# Fitting a nanobody to an acidic helix and its neighbouring strands

The site on this DUF2634 domain-containing protein from Priestia posed a mixed chemical problem: a helix rich in carboxylates lay beside strands with small side chains and accessible backbone. Polar groups like these are comfortable in water, so a binder has to compensate for any water it displaces.

Target sequence: MISPKLENGDLVMKDGNLIMISGDEELIQSVQSILRTRKGEFFLDPDYGLSYDNLLSKGASEAEIRDDIIEALSKDDRIGAVTNISFVKEGRTLKISLTIQKQDETELTIDEVGLNA

Starting nanobody (VHH): DVQLQASGGGSVQAGGSLRLSCVASQNILNFYNMGWYRQVPGSQRERVALITRRSTYYAGSVEGRFTISRDNAKNSIYLQMNNLKPEDSAVYYCRAFSDEAYWGQGTQVTVSS

Computed backbone of the complex, before any changes:
Amino acid sequence: MISPKLENGDLVMKDGNLIMISGDEELIQSVQSILRTRKGEFFLDPDYGLSYDNLLSKGASEAEIRDDIIEALSKDDRIGAVTNISFVKEGRTLKISLTIQKQDETELTIDEVGLNA
Amino acid sequence: DVQLQASGGGSVQAGGSLRLSCVASQNILNFYNMGWYRQVPGSQRERVALITRRSTYYAGSVEGRFTISRDNAKNSIYLQMNNLKPEDSAVYYCRAFSDEAYWGQGTQVTVSS
Repeated sequence: MISPKLENGDLVMKDGNLIMISGDEELIQSVQSILRTRKGEFFLDPDYGLSYDNLLSKGASEAEIRDDIIEALSKDDRIGAVTNISFVKEGRTLKISLTIQKQDETELTIDEVGLNA
Repeated sequence: DVQLQASGGGSVQAGGSLRLSCVASQNILNFYNMGWYRQVPGSQRERVALITRRSTYYAGSVEGRFTISRDNAKNSIYLQMNNLKPEDSAVYYCRAFSDEAYWGQGTQVTVSS
């Protein structure tokens, strides 16, 4: 998979050209994009993204939020398993950390993806 | 520790069907995501089917032909494989994951043309 590089939601340019990324960097960016996109927000694929209903609810359990994350990421078959999901609240920002196990069992750590809870 | 035991592999002709089973040693299916993965010698394992607490997901190459299911009473997941193709020949593995991940042993599926 090859995708344009993003920083803070903006395309990154060098010398008038898009910077393209692939491999692990692209997969990490894809995971971050999924987690930061509210399910239903992308009209071309309404199932894309993360359900924020439980994240915004004061009564939701960590297990329900973990299930939401699993559902959001499981559409990408490059992801063999998702483990070590943890949550950190820093002021007004909720951050998610997790481990992606790829199909070859190598691991990628996704650290502190900030969400607006 | 969670132990997973896969079975049901065998040899079939193209167009045939097989049903794989994976039995967990403990009552874990309510707490773990479970999946079937396959590996051809010299290649990486690929995720074939995944069953979460909420939904199922399939690799594009098997969608419409394979069905993953779960029976919590028997601590088992299944993979029903229909319309098998020679390309489906592989060792099939089951996996469970939540905070940690576990593999079952493989079961061989061979599809002859």

Every structure and binding outcome here was a prediction from a computed model, and none was measured. Numbering runs sequentially along each chain and follows no antibody scheme. Each mutant was made from the best design so far, called the baseline.

## CDR2 and the acidic helix

The first mutant put lysine in place of Thr52 in the binder's CDR2, and predicted binding was far weaker. Threonine had rested against target Ile70 and Glu71 and hydrogen-bonded to the latter. The mutant had no reliable pose and was dropped. A positive charge looks attractive beside an acidic helix, but lysine may have been too long for this spot.

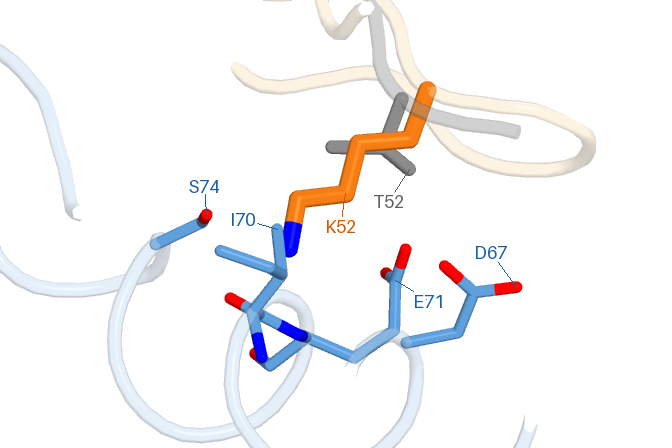
Lysine in place of Thr52, overlaid on the earlier pose near target Asp67, Ile70, Glu71 and Ser74, with the old side chain gray, the new one orange and target residues blue. Throughout, dashed lines are the polar contacts of just the one model drawn; only those that persist from model to model count as bonds in the text.

With tryptophan in place of Arg53, valine in place of Arg54 and alanine in place of Phe97, the binder's modelled hold was far weaker. Arg53 and Arg54 had formed salt bridges to target Asp67 and Asp68 respectively, while Phe97 in CDR3 had covered target Ala81 and Val82. No dependable pose remained, and lost charge pairing could not be separated from lost packing.

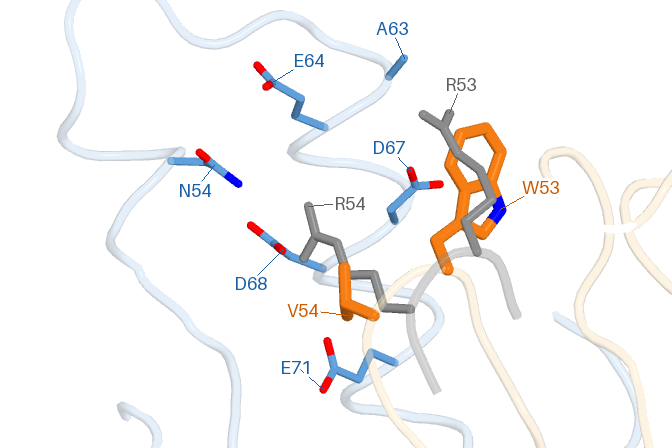
Valine in place of Arg54 and tryptophan in place of Arg53, near target Glu64, Asp67, Asp68 and Glu71.

## CDR1 and CDR2, from strand to helix

With glutamine in place of Tyr32 in CDR1, the binder was predicted to bind better. Tyrosine had made no steady contact, whereas glutamine lay against target Ile70 and hydrogen-bonded to the Val82 backbone. Its flexible amide probably suited that backbone better than a bulky ring. Binder Phe97 also gained contact with target Thr83, although framework Tyr37 and Gln44 lost theirs with target Gly80 and Asp104. This mutant became the baseline.

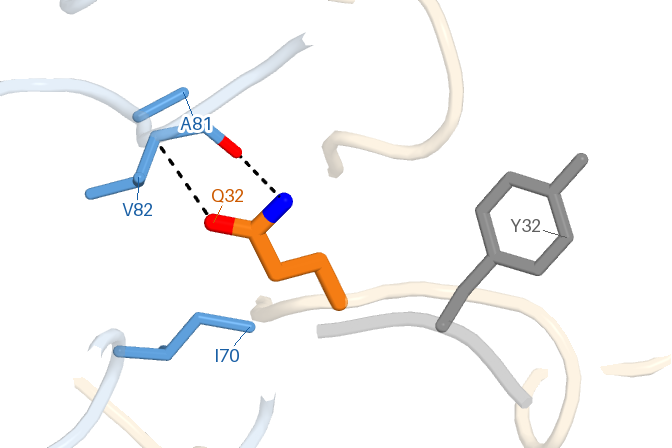
Glutamine in place of Tyr32, with target Ile70, Ala81 and Val82.

Predicted binding with alanine in place of Ser55 in CDR2 was about the same. Both side chains only grazed target Glu71, suggesting that the serine hydroxyl contributed little. The baseline kept serine.

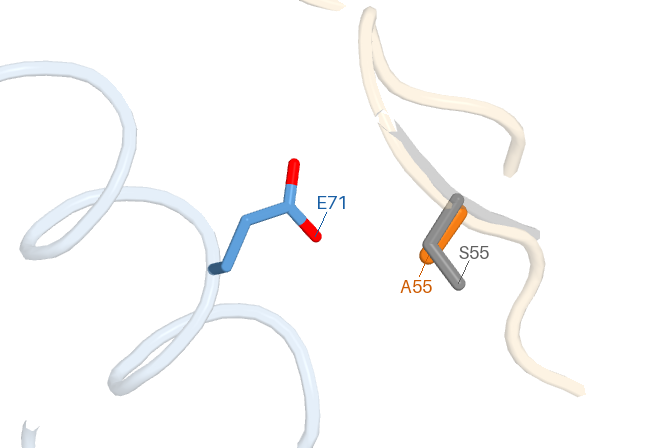
Alanine in place of Ser55, beside target Glu71.

In the mutant with isoleucine in place of Leu50 and glutamine in place of Arg53, the binder's computed hold was far weaker. Leu50 had only brushed target Ser74, but Arg53 had paired with target Asp67, a salt bridge that neutral glutamine cannot make. That loss might explain why the mutant could not be placed reliably, though isoleucine's different branching could also have disturbed CDR2.

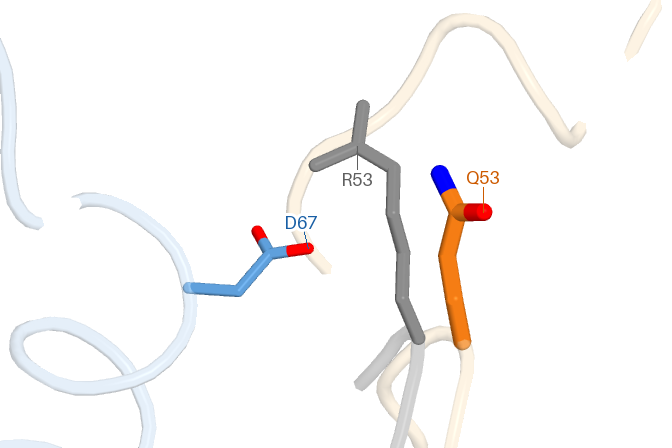
Glutamine in place of Arg53, overlaid on the earlier pose beside target Asp67.

## CDR3 and the strand surface

With tyrosine back in place of Gln32 and alanine in place of Phe97, the binder was expected to bind far worse. Tyrosine leaned on target Arg66 and Ile70 but lacked the bond to the Val82 backbone. Alanine scarcely reached target Ala81, where phenylalanine had covered both Ala81 and Thr83. New contacts from binder Gln44 and Leu50 to target Asp104 and Ser74 did not compensate. The drop exceeded the earlier gain from glutamine, suggesting that losing the Phe97 ring also mattered.

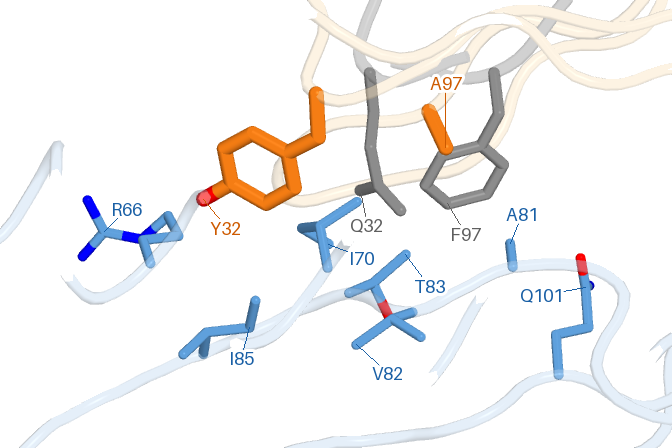
Tyrosine in place of Gln32 and alanine in place of Phe97, near target Arg66, Ile70, Ala81, Val82 and Thr83.

Modelled binding was far weaker with aspartate in place of Ser55, methionine in place of Arg95 and lysine in place of Phe97. Arg95 in CDR3 had hydrogen-bonded to the target's Gly80 backbone and to Gln101, which methionine could not reproduce. Aspartate would also have brought negative charge near target Glu71, and lysine replaced a packing ring with a charged chain. With no trustworthy pose, each remained a possible cause.

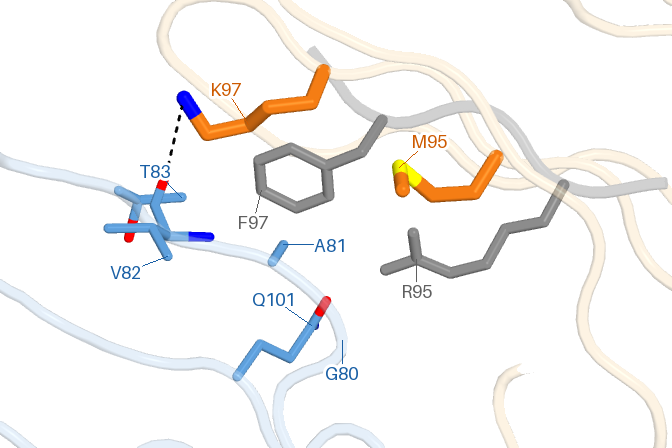
Lysine in place of Phe97 and methionine in place of Arg95, with target Gly80 through Thr83 and Gln101.

## The helix carboxylates and the flank of CDR3

In the mutant with leucine in place of Arg54 and lysine in place of Glu100, the binder's predicted hold was stronger. Leucine kept contact with target Glu71 but gave up arginine's salt bridge to Asp68, packing against Asp67 and bond to the Glu64 backbone. Neither residue at binder position 100 touched the target steadily, so the contacts did not explain the gain. The charge reversal there might have helped at a distance from this acidic target. Both mutations entered the baseline.

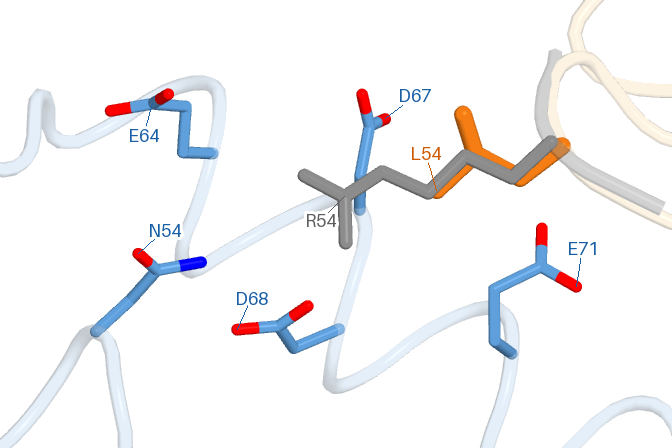
Leucine in place of Arg54, near target Glu64, Asp67, Asp68 and Glu71.

With leucine in place of Asn33, arginine in place of Leu54 and serine in place of Ala101, the binder was predicted to bind worse. Arginine recovered its salt bridge to target Asp68, and serine hydrogen-bonded to target Glu105. However, Leu33 in CDR1 lost asparagine's bond to the target's Gly80 backbone, and binder Gln32, Arg95 and Phe97 each lost some strand packing. Those losses plausibly outweighed the gains, and the baseline stood.

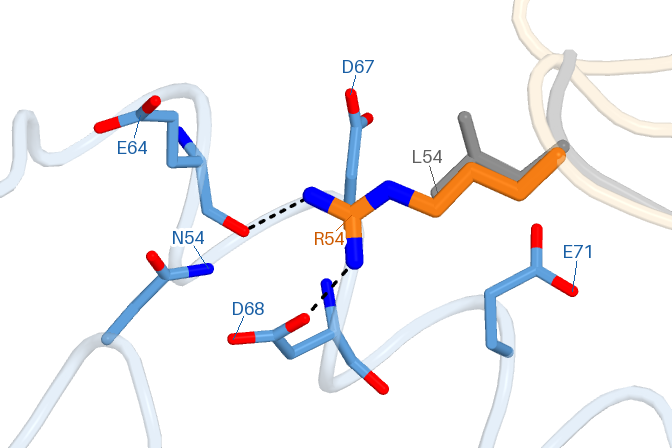
Arginine in place of Leu54, near target Glu64, Asp67, Asp68 and Glu71.

## The end of the helix and the adjoining strand

Computed binding with phenylalanine in place of both Tyr57 and Arg95 was far weaker. Tyr57 in CDR2 had hydrogen-bonded to the side chain and backbone of target Glu71 while lying across Ser74 and Lys75. The mutant removed that hydroxyl along with the arginine group that reached target Gly80 and Gln101. No credible pose emerged, and either loss could have been responsible.

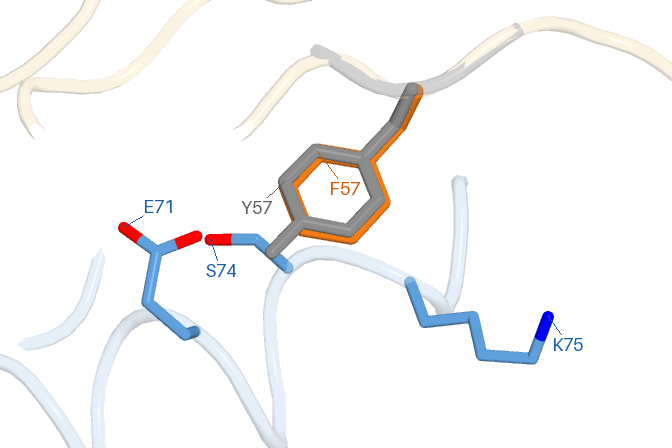
Phenylalanine in place of Tyr57, overlaid on the earlier pose with target Glu71, Ser74 and Lys75.

With histidine in place of Gln32, glutamine in place of Leu50 and lysine in place of Tyr57, the binder's modelled hold was weaker. It adopted a different pose, in which His32 bonded to target Asp67, Gln50 bonded to the target's Lys75 backbone and Lys57 paired with target Asp45. These apparently did not repay the loss of the old arrangement, including the bonds to the target backbone at Val82 and Glu71.

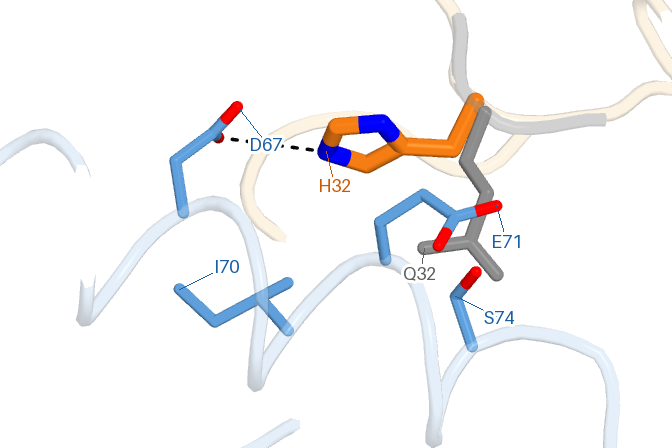
Histidine in place of Gln32, with the old binder overlaid on the new pose near target Asp67, Ile70, Glu71 and Ser74.

## CDR3 around target Gly80 and Glu105

With asparagine in place of Ser55, tyrosine in place of Phe97 and asparagine in place of Ala101, the binder was expected to bind far worse. Phe97 had sat against target Ala81, Thr83 and Gln101, and binder Ala101 against target Glu105. Larger, more polar replacements may have fitted poorly, but the pose was too uncertain to tell.

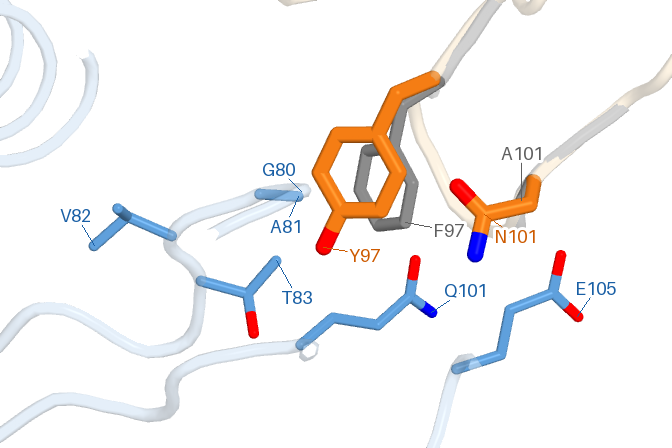
Tyrosine in place of Phe97 and asparagine in place of Ala101, overlaid on the earlier pose near target Ala81, Thr83, Gln101 and Glu105.

Predicted binding with tyrosine in place of Arg53 and lysine in place of Ala101 was far weaker. Lysine could in principle have paired with target Glu105, but no reliable pose supported that idea. Losing the salt bridge to target Asp67 and crowding the space that alanine had occupied were both possible explanations.

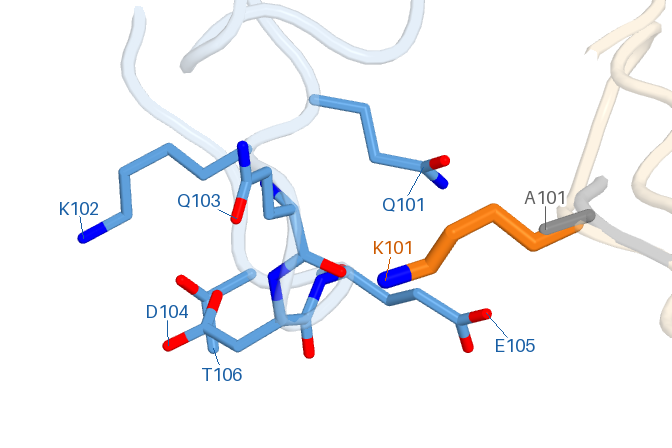
Lysine in place of Ala101, overlaid on the earlier pose beside target Gln101 through Thr106.

In the mutant with only glutamine in place of Arg95, the binder's computed hold was far weaker. Arginine had lain against target Gly80 and bonded to its backbone and to Gln101, whereas glutamine made no lasting contact. Binder Gln32 also lost its packing against target Ala81, and framework Arg47 its bond to the target's Ile79 backbone. Glutamine can donate hydrogen bonds too, so arginine's reach or charge probably mattered.

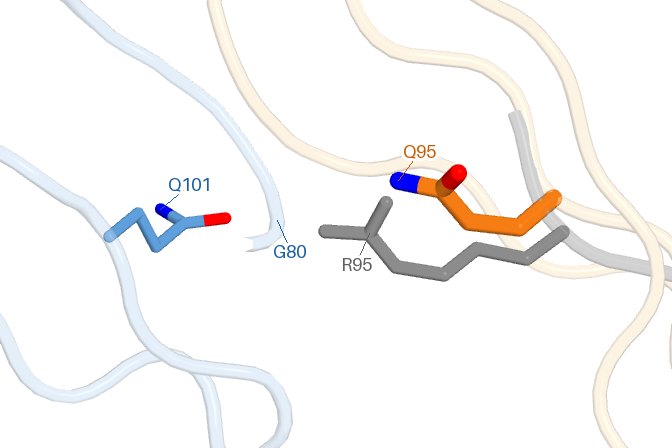
Glutamine in place of Arg95, with target Gly80 and Gln101.

## The loops around target Ile70 and Glu71

With asparagine in place of Gln32 and serine in place of both Thr52 and Arg53, the binder was predicted to bind far worse. The old side chains had reached the target's Val82 backbone, Glu71 and Asp67 respectively. Every replacement was smaller, which may have put those partners out of reach or loosened the packing. The mutant had no convincing pose and was discarded.

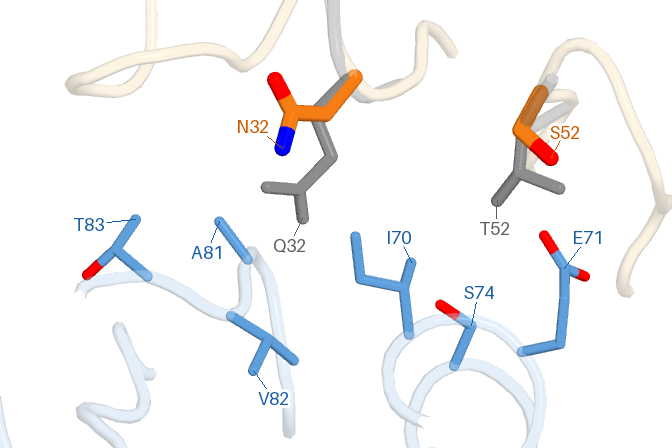
Asparagine in place of Gln32 and serine in place of Thr52, overlaid on the earlier pose near target Ile70, Glu71, Ala81 and Val82.

Modelled binding was stronger with leucine in place of Thr52, arginine in place of Leu54 and valine in place of Ser55. Leu52 and Val55 both pressed against target Glu71, while Arg54 formed salt bridges to it and to Asp68. The aliphatic side chains may have covered the glutamate's carbon stem while arginine satisfied its charge, although no mutation was tested alone.

Framework Tyr37 and Arg47 gained bonds to target Gln103 and the Lys75 backbone. Meanwhile, hydrogen bonds were lost from binder positions 52 and 57 to the target's Glu71 side chain, from Arg47 to the target's Ile79 backbone, and from Arg95 to target Gln101. All three mutations were kept.

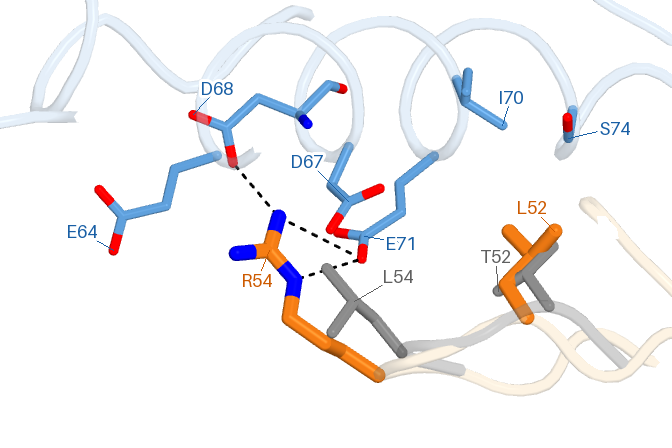
Arginine in place of Leu54 and leucine in place of Thr52, near target Asp67, Asp68, Ile70 and Glu71.

## The whole interface

That last mutant was the best overall, with a confidently modelled interface and far better predicted binding than the start. It differed from the start by Gln32, Leu52, Val55 and Lys100.

Final sequence: DVQLQASGGGSVQAGGSLRLSCVASQNILNFQNMGWYRQVPGSQRERVALILRRVTYYAGSVEGRFTISRDNAKNSIYLQMNNLKPEDSAVYYCRAFSDKAYWGQGTQVTVSS

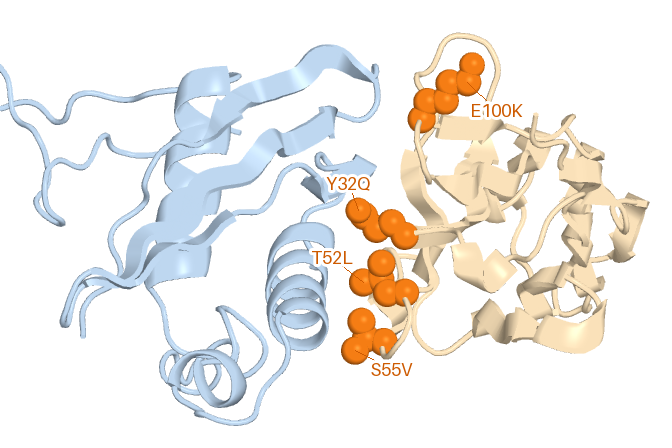
The final complex, with the target pale blue, the binder pale orange and side chains that differ from the start as orange spheres.

Along the target's strands, the predictions favored side chains that could bond to backbone: binder Gln32 to target Val82, and binder Arg95 and Asn33 to target Gly80. Single mutations supported Gln32 and Arg95 directly. A nonpolar ring at binder position 97 and a small residue at 101 also appeared preferable, on evidence from combined mutations.

Along the helix, they favored binder Arg53 and Arg54 facing target Asp67 and Asp68, aliphatic residues at 52 and 55 around target Glu71, and Tyr57 across target Ser74 and Lys75. Binder position 54 also accepted leucine in one improved mutant, whereas every mutant lacking Arg53 lost its reliable pose, always alongside other mutations. The predictions argued against lysine at 52, replacing Arg95, and trading the strand backbone bonds for new salt bridges elsewhere.